# Mutating a minibinder against a Lar family protein from Dorea

A tyrosine on a strand, surrounded by phenylalanines and aliphatic side chains, marked the binding site on this target, a Lar family restriction alleviation protein from Dorea (possibly just one domain of it). The structures and binding effects below were all computed, and only experiments could confirm them.

Target sequence: MKYSERLKPCPFCGKKAEFRTNTTGTNGENFKYRFNIRCRNCGMNSSHIYGVEITFRNGDFVIIEDESDKAVEEWNRRAEDGKTD

Starting binder, 94 residues: QLARVFGFKNEKDFKKLAKAADKFLADLKGKPEAQRLVKQLVADIYLYHRLGIDEEDFEDEFARNLAKAAARAKKYGVSEEEFVKKFENVLKQV

The predicted pose of the binder on its target:
């Protein structure tokens, strides 16, 4: 399942939120990624930039560290809090 | 070139990609830096799909990454043209 399908609408404008990639790098043989969440309509961004490390080994993808769940949870919490109106 | 990846639904689909990439990696035996460039591109595809990156953004970012990898491959004895051609063939195998 794709993580973007778990995102609640933007707390400011109610439009669809999306993931955006930022930078890539390496940590030894691991591939490091930075990403955030934003609303394309109003430009609202997640409060943090999140990371994931992946390696491709023996024909398989291995996740070393993954902040994707944290990113979704924090975004969705803001969406819930923003519904005070 | 990414149309088939956008239709991926499960890990079986990514195993096809990984298997196709192994053929290219085998051609690069003895060139570990070039192999790492290939592995990076495969990992990019996996992550971008997993996150659900918008397809237009995915295509733009991947095209940039492939071009960068191909330019760097020249340092390791693989022409830019050959690198792009072979990686596009990897994508055709899925």
């Amino acid at each position: 399942m794709k993580y973007s399908e778990r995102l609640k609408p933007c707390p400011f404008c109610g439009k669809k939120a999306e993931f955006r990639t930022n930078t890539t790098g390496t940590n030894g043989e691991n591939f490091k990624y930075r990403f955030n969440i934003r609303c394309r309509n109003c430009g609202m961004n997640s409060s943090h930039i999140y990371g994931v490390e992946i390696t491709f080994r023996n024909g398989d993808f291995v996740i070393i560290e993954d902040e994707s769940d944290k990113a979704v949870e924090e975004w969705n919490r803001r969406a819930e809090d923003g519904k005070t109106d | 070139q990414l149309a088939r990846v956008f239709g991926f639904k499960n890990e079986k689909d990514f195993k096809k990609l990984a298997k196709a990439a192994d053929k290219f990696l085998a051609d690069l035996k003895g060139k570990p830096e070039a192999q790492r460039l290939v592995k990076q591109l495969v990992a990019d595809i996996y992550l971008y799909h997993r996150l659900g990156i918008d397809e237009e953004d995915f295509e733009d970012e991947f095209a940039r990454n492939l071009a960068k990898a191909a330019a760097r491959a020249k340092k390791y004895g693989v022409s830019e043209e050959e690198f792009v051609k072979k990686f596009e063939n990897v994508l055709k195998q899925v």

That tyrosine was the target's Tyr33. The binder laid its third helix across it, with the second helix alongside. Every mutation was in the binder, and each mutant was built on and compared with the template, meaning the best design up to that point.

## Lys92Ala

Lys92, in the fifth helix, made no lasting contact with the target. Under Lys92Ala, the interface was predicted to become weaker. Alanine made no contact either, and although packing around the target's Ile54 shifted, the contacts did not explain the result.

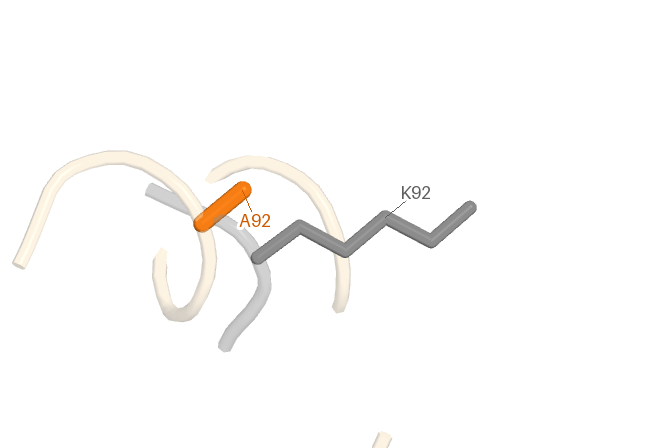
Lys92Ala, with no target residue near enough to draw; close-ups show the old side chain in gray, the new in orange and target residues in blue. Throughout, dashed lines are the polar contacts of just the one model drawn; the text goes by what most predictions agree on, which may be fewer bonds.

## Ala18Gly/Lys19Arg/Leu47Phe

In the second helix, Ala18 rested on the target's Phe56 and Gly59, while Lys19 had no steady partner. Leu47, in the third, touched the target's Tyr33, Val52 and Ile54. One would expect this mutant to bind more tightly, and it became the template.

Gly18 and Arg19 only grazed the target, but Phe47 kept leucine's partners and added Thr21 and Phe35. The larger ring probably filled this hydrophobic patch better, though it was never tested alone.

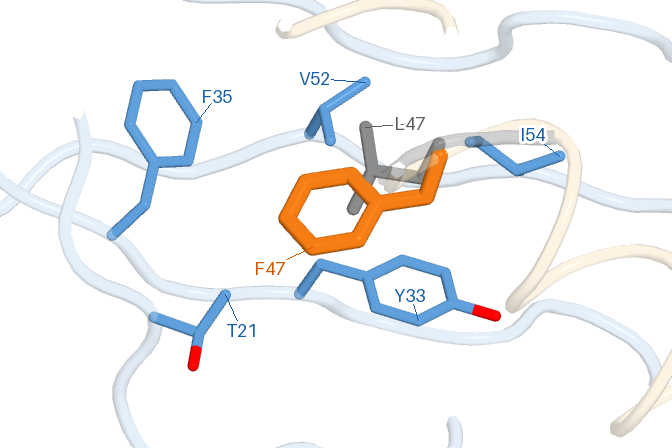
Leu47Phe with target Thr21, Tyr33, Phe35, Val52 and Ile54.

## Arg50Leu/Gly52Glu

Arg50, late in the third helix, formed a salt bridge with target Asp66, hydrogen-bonded to Tyr3 and Ser68, and lay against Tyr3 and Ile63. In the following loop, Gly52's backbone bonded to target Ser4. With these mutations, the binder was predicted to bind far less avidly.

Leu50 merely brushed Tyr3 and Val52, and Glu52 bonded to the backbone of Lys2 and Tyr3 instead of Ser4. Either the lost arginine network or a side chain on the glycine could have been responsible.

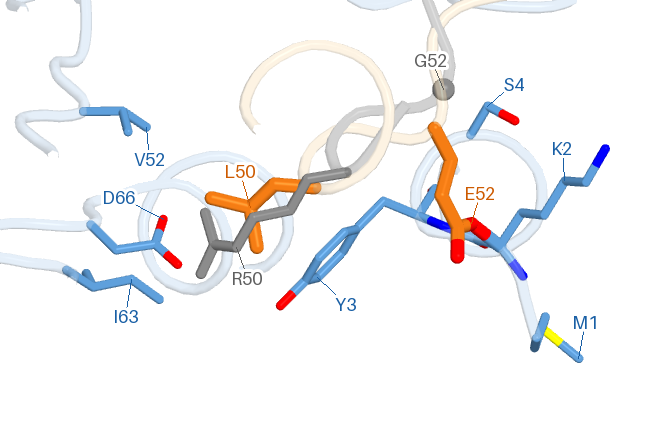
Arg50Leu/Gly52Glu with target residues including Lys2, Tyr3, Ser4 and Asp66.

## Tyr46Phe

Tyr46, in the third helix, lay against the target's Ile54 and Phe61. Introducing Tyr46Phe had essentially no effect on predicted binding. Phenylalanine kept both contacts and added Ile63, suggesting that the hydroxyl contributed little. The template kept tyrosine.

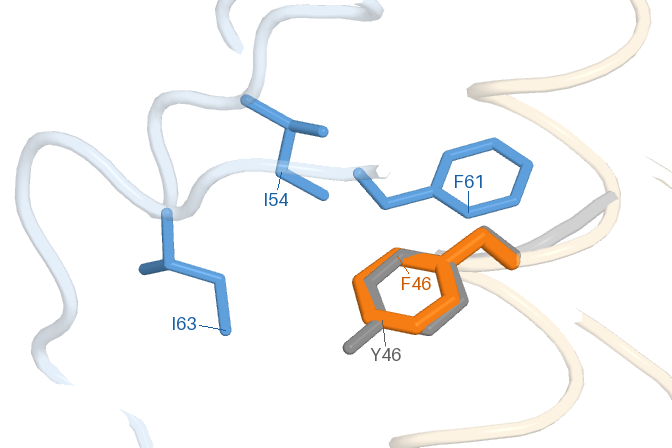
Tyr46Phe with target Ile54, Phe61 and Ile63.

## Leu17Val/Ala43Phe

Leu17, in the second helix, touched target Phe61, and Ala43, in the third, touched Phe31. Predicted binding by this mutant trailed far behind the template's.

Val17 lost its contact. Phe43 reached Phe31, Tyr33 and Ile54, but the binder's Phe47 came away from Ile54. The new ring may have crowded the interface, although the shorter Val17 could share the blame.

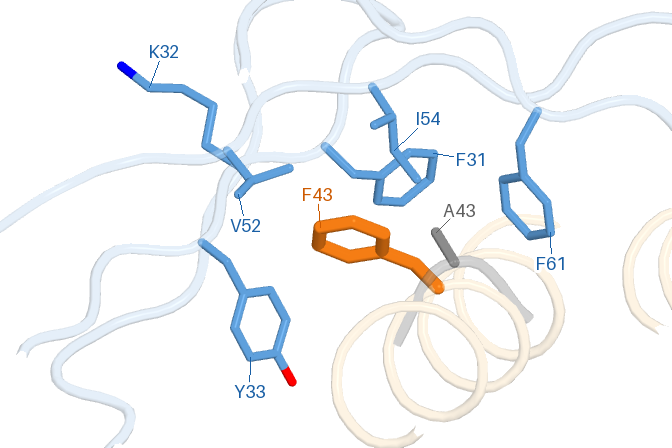
Ala43Phe with target residues including Phe31, Tyr33 and Ile54.

## Asp22Ser

Asp22, in the second helix, touched target Phe56 and hydrogen-bonded to the backbone of Gly59. The predicted binding outlook for Asp22Ser was likely neutral. Serine hardly reached either residue, so the aspartate's bond appeared dispensable, perhaps offset by new contacts between binder Arg36 and target Thr26.

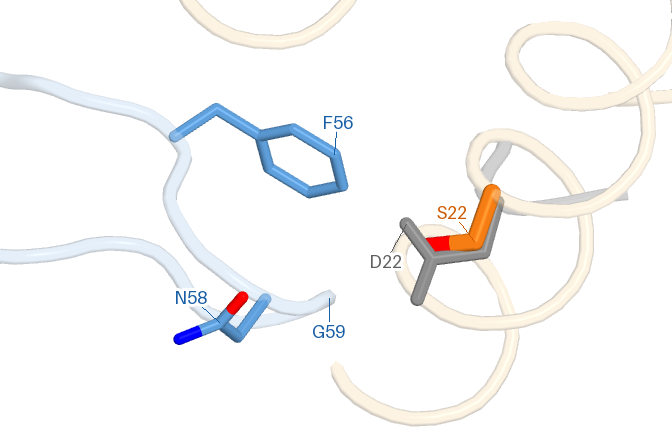
Asp22Ser with target Phe56, Asn58 and Gly59.

## Gly18Phe/Gln40Tyr

Gly18 only skimmed target Phe56 and Gly59, while Gln40, in the third helix, lay on Phe31 and hydrogen-bonded to Tyr33. Under this pair, the modelled interface became weaker.

Phe18 reached Phe61, and Tyr40 settled against Thr24, Phe31 and Tyr33, moving its hydrogen bond to Thr24. The binder's Ala21 and Phe47 lost packing, so the added bulk may have displaced existing contacts.

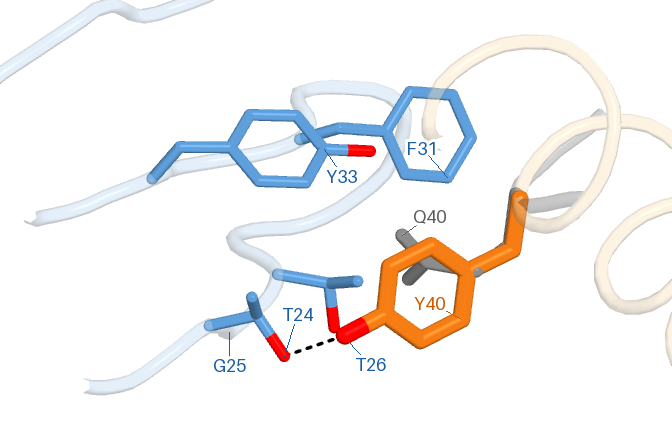
Gln40Tyr with target residues including Thr24, Phe31 and Tyr33.

## Ala43Val/Tyr46Asp

Ala43 touched only target Phe31, and Tyr46 covered Ile54 and Phe61. One would expect this mutant to bind about as tightly as the template.

Val43 spread to Tyr33, Ile54 and Phe61, whereas Asp46 kept only Phe61, and binder Arg50 lost its salt bridge and side-chain hydrogen bonds. Better filling at position 43 may have balanced those losses.

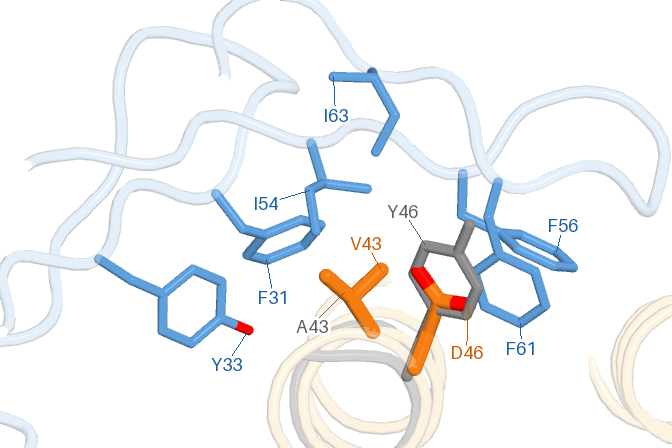
Ala43Val/Tyr46Asp with target residues including Phe31, Tyr33, Ile54 and Phe61.

## Leu25Met

Leu25, in the second helix, leaned on target Phe56. With Leu25Met, the binder was expected to bind just as before. Methionine made the same contact, so either flexible hydrophobic side chain seemed adequate.

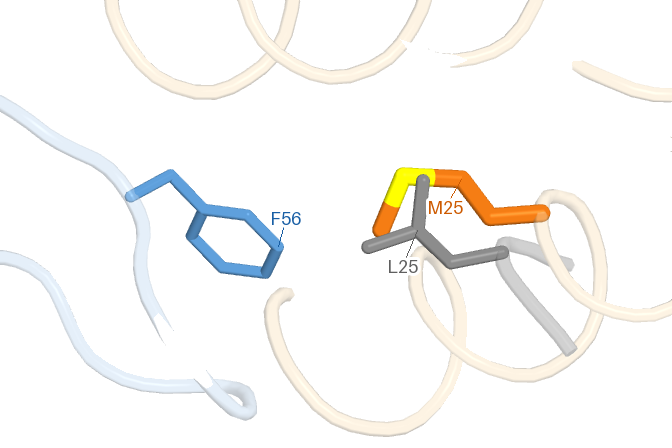
Leu25Met with target Phe56.

## Phe14Leu/Tyr46Phe/Gly52Gln

Phe14, in the second helix, met target Phe61, Tyr46 met Ile54 and Phe61, and Gly52 bonded to Ser4. Together, these mutations severely impaired predicted binding.

Leu14 scarcely reached Phe61, Phe46 again added Ile63, and Gln52 lost the Ser4 bond. Since Tyr46Phe alone was neutral, suspicion fell on the other two.

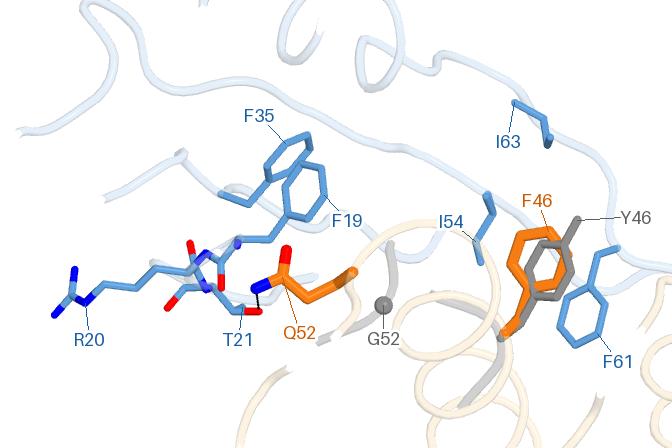
Tyr46Phe/Gly52Gln with target residues including Phe19, Ile54, Phe61 and Ile63.

## Gln40Val/Arg50Gln/Leu51Val

Gln40 bonded to target Tyr33, and Arg50 to Tyr3, Asp66 and Ser68. Leu51, ending the third helix, nestled among target Tyr3, Phe19 and Phe35, with its backbone bonded to Ser4. This mutant's computed binding fell far short of the template's.

Val40 kept only its packing on Phe31, Gln50 just grazed Tyr3, and Val51 held Ser4 and Phe19 but lost the other two rings. All three side chains were shorter, and any of the losses could have mattered.

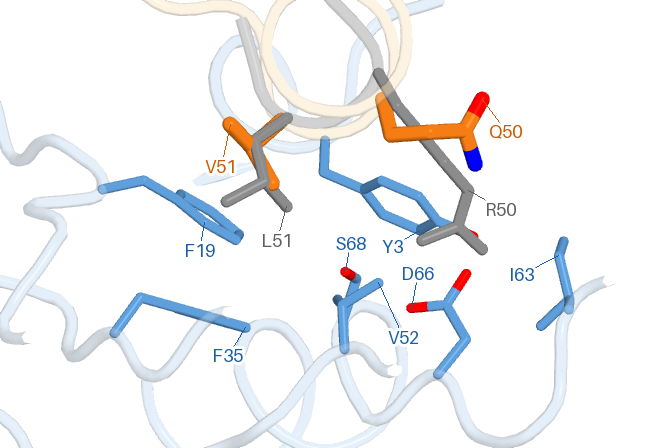
Arg50Gln/Leu51Val with target residues including Tyr3, Phe19, Phe35 and Asp66.

## Asp54Gly

Asp54, in the loop after the third helix, lightly touched target Glu18. The computed outlook for Asp54Gly binding was likely neutral. Glycine made no steady contact, consistent with a peripheral position.

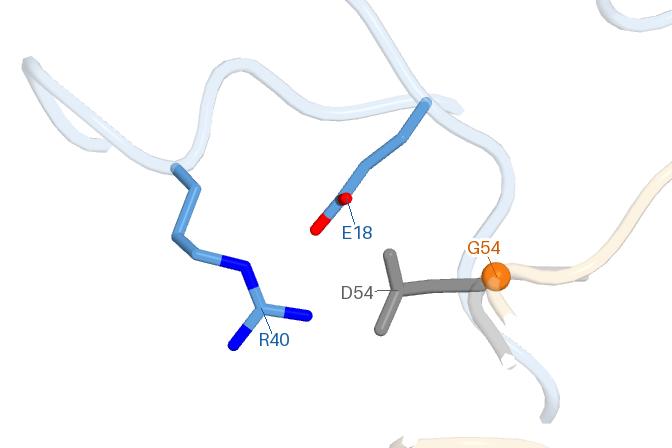
Asp54Gly with target Glu18 and Arg40.

## Asp44Met/Phe47Lys/Arg50Val

Asp44, in the third helix, hydrogen-bonded to target Tyr33, Phe47 filled the patch beside it, and Arg50 bridged Tyr3 and Asp66. Under these mutations, the interface was predicted to become much weaker.

Met44 lost contact and Val50 nearly did, while Lys47 bonded to Thr21 and kept only Tyr33 for packing. Putting a charge in a hydrophobic patch while removing polar bonds was probably costly, but the effects could not be separated.

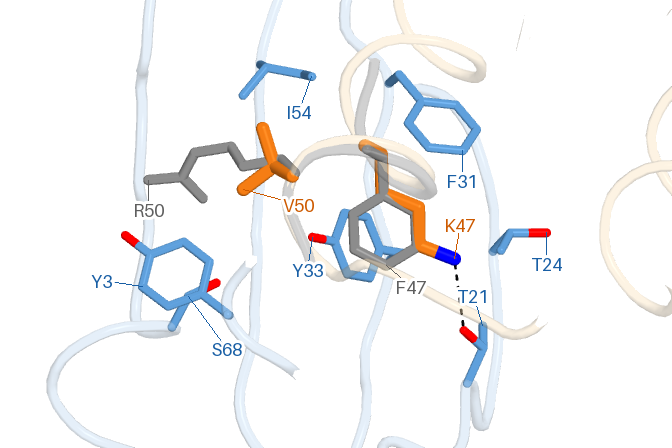
Phe47Lys/Arg50Val with target residues including Tyr3, Thr21, Tyr33 and Ile54.

## Gly52Ala

Gly52 contacted target Ser4 through its backbone. One would expect the Gly52Ala mutant to bind more weakly than the template.

Alanine kept that bond and touched Lys2, yet binder Phe47 lost target Phe35 and Ile54. Glycine allows backbone angles that other residues resist, so even a methyl group may have disturbed this turn and the helix's seating.

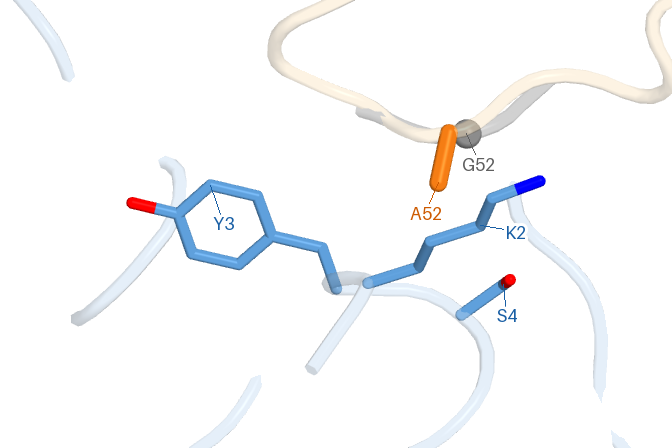
Gly52Ala with target Lys2, Tyr3 and Ser4.

## Gln40Trp/Gly52Trp/Ile53Gln

Gln40 bonded to target Tyr33 and Gly52 to Ser4, while the loop residue Ile53 lay on Phe19 and Thr21. With these three mutations, the binder was predicted to bind less avidly.

Trp40 kept only Phe31, and Trp52 and Gln53 made just glancing contacts. Binder Phe47 again lost Phe35 and Ile54, consistent with a disturbed turn, though no single mutation could be blamed.

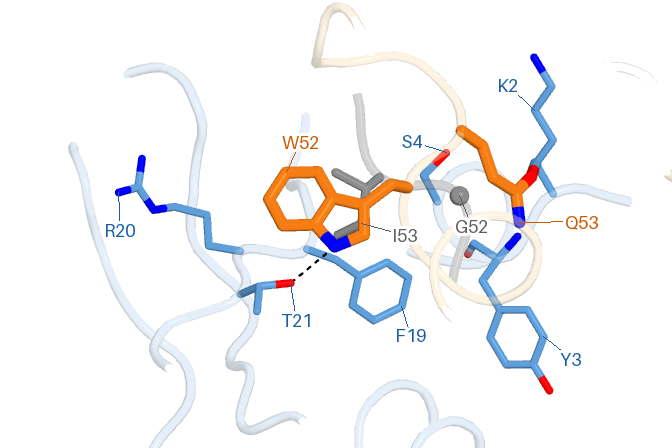
Gly52Trp/Ile53Gln with target residues including Lys2, Ser4, Phe19 and Thr21.

## Leu51Tyr/Asp54Ser

Leu51 sat among target Tyr3, Phe19 and Phe35, and Asp54 brushed Glu18. Introducing this pair greatly impaired modelled binding.

Tyr51 left Phe35, reached Val52 and Ser68, and hydrogen-bonded to Asp66, the partner of binder Arg50. Ser54 made no steady contact. Because position 54 had tolerated glycine, an oversized tyrosine was the likelier cause, despite its extra contacts.

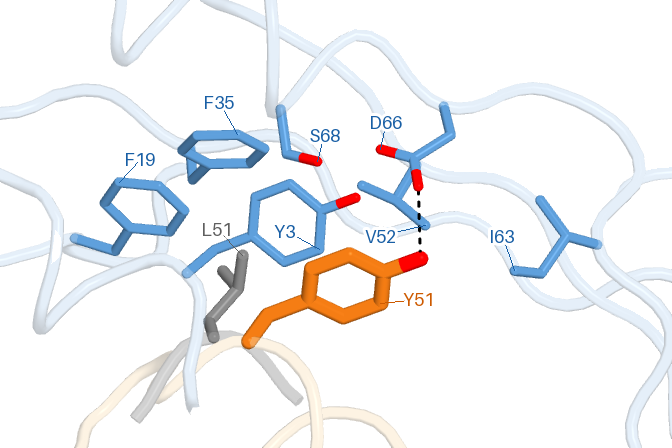
Leu51Tyr with target residues including Tyr3, Phe19, Phe35 and Asp66.

## Ala43Thr

Ala43 touched just Phe31 on the target. Predicted binding by the Ala43Thr mutant surpassed the template's, and it became the new template.

Threonine added packing on Tyr33 and Ile54 without any new hydrogen bond. A small branched side chain apparently filled spare room, which fitted the earlier hints that valine was accommodated and phenylalanine too large.

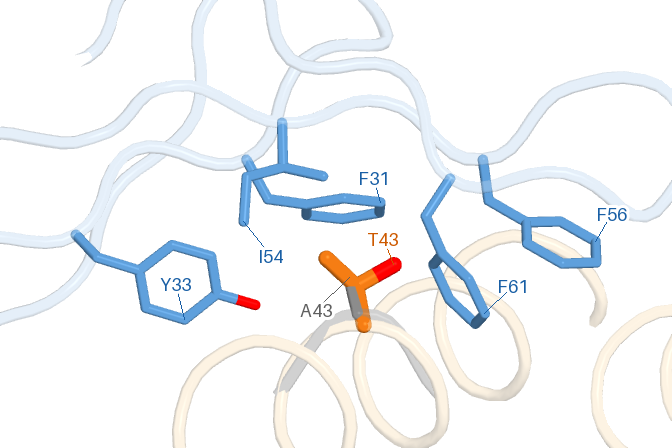
Ala43Thr with target residues including Phe31, Tyr33 and Ile54.

## Phe14Tyr/Asp22Gln

Phe14 rested on target Phe61, while Asp22 touched Phe56 and bonded to Gly59. The predicted binding outlook for this pair was likely positive, and both mutations were carried forward.

Tyr14 kept Phe61, and Gln22 gave up the hydrogen bond but lay along Phe56, Asn58 and Gly59. A longer, neutral side chain may have suited that target loop, though neither mutation was isolated.

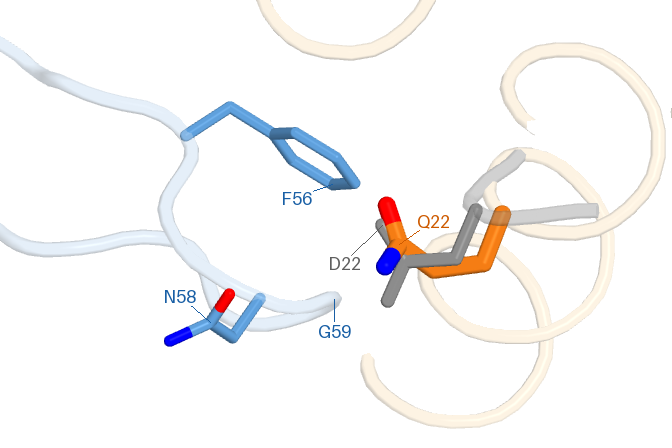
Asp22Gln with target Phe56, Asn58 and Gly59.

## Gly18Arg/His49Asp/Leu51Ile

Gly18 skimmed target Phe56, Gly59 and Phe61. His49, in the third helix, touched Lys2, and Leu51 lay on Phe19 and Phe35. Under these mutations, the computed interface became much weaker.

Arg18 and Asp49 formed salt bridges with target Asp60 and Lys2, respectively. However, Ile51 lost Phe35, binder Tyr14 lost Phe61, and binder Lys15 lost its own bridge to Asp60. The new charge pairs probably could not make up for the lost packing.

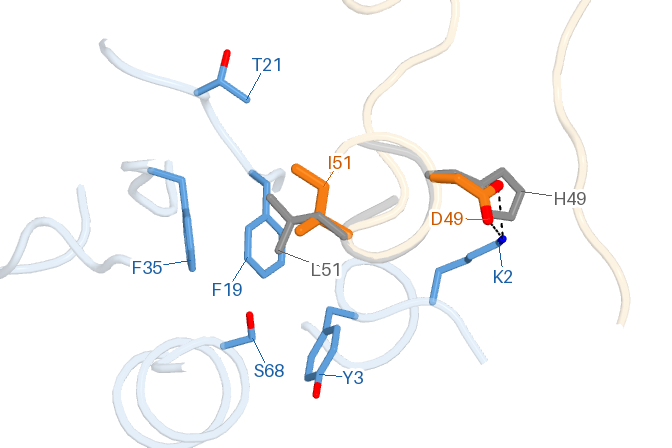
His49Asp/Leu51Ile with target residues including Lys2, Phe19 and Phe35.

## The final design

The best design carried Phe14Tyr/Ala18Gly/Lys19Arg/Asp22Gln/Ala43Thr/Leu47Phe. It was predicted to bind far better than the starting binder, with a confidently modelled interface.

Final sequence: QLARVFGFKNEKDYKKLGRAAQKFLADLKGKPEAQRLVKQLVTDIYFYHRLGIDEEDFEDEFARNLAKAAARAKKYGVSEEEFVKKFENVLKQV

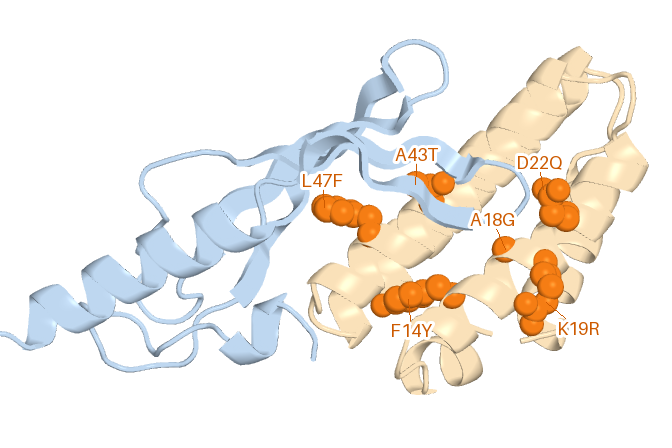
The final complex, with the target in pale blue, the binder in pale orange and side chains that differ from the start as orange spheres.

## What this target wants

The predictions favored close packing by the third helix, with a small branched residue at binder position 43 against target Phe31, Tyr33 and Ile54, and phenylalanine at 47 reaching Phe35. Binder Gln40 and Asp44 supplied hydrogen bonds to Tyr33. In the second helix, the favored combination was an aromatic ring at 14 on target Phe61, a small residue at 18, and glutamine at 22 along the Asn58 and Gly59 loop.

The predictions also favored keeping binder Arg50 for target Tyr3 and Asp66, Leu51 for Phe19 and Phe35, and Gly52 for the turn beside Ser4. Every mutant that replaced one of these fared worse, although only the glycine was tested alone. Binder positions 25, 46 and 54 were more forgiving. The changes to avoid appeared to be bulk at 18, 40 or 43, charge at 47, and new polar bonds gained at the expense of hydrophobic fit.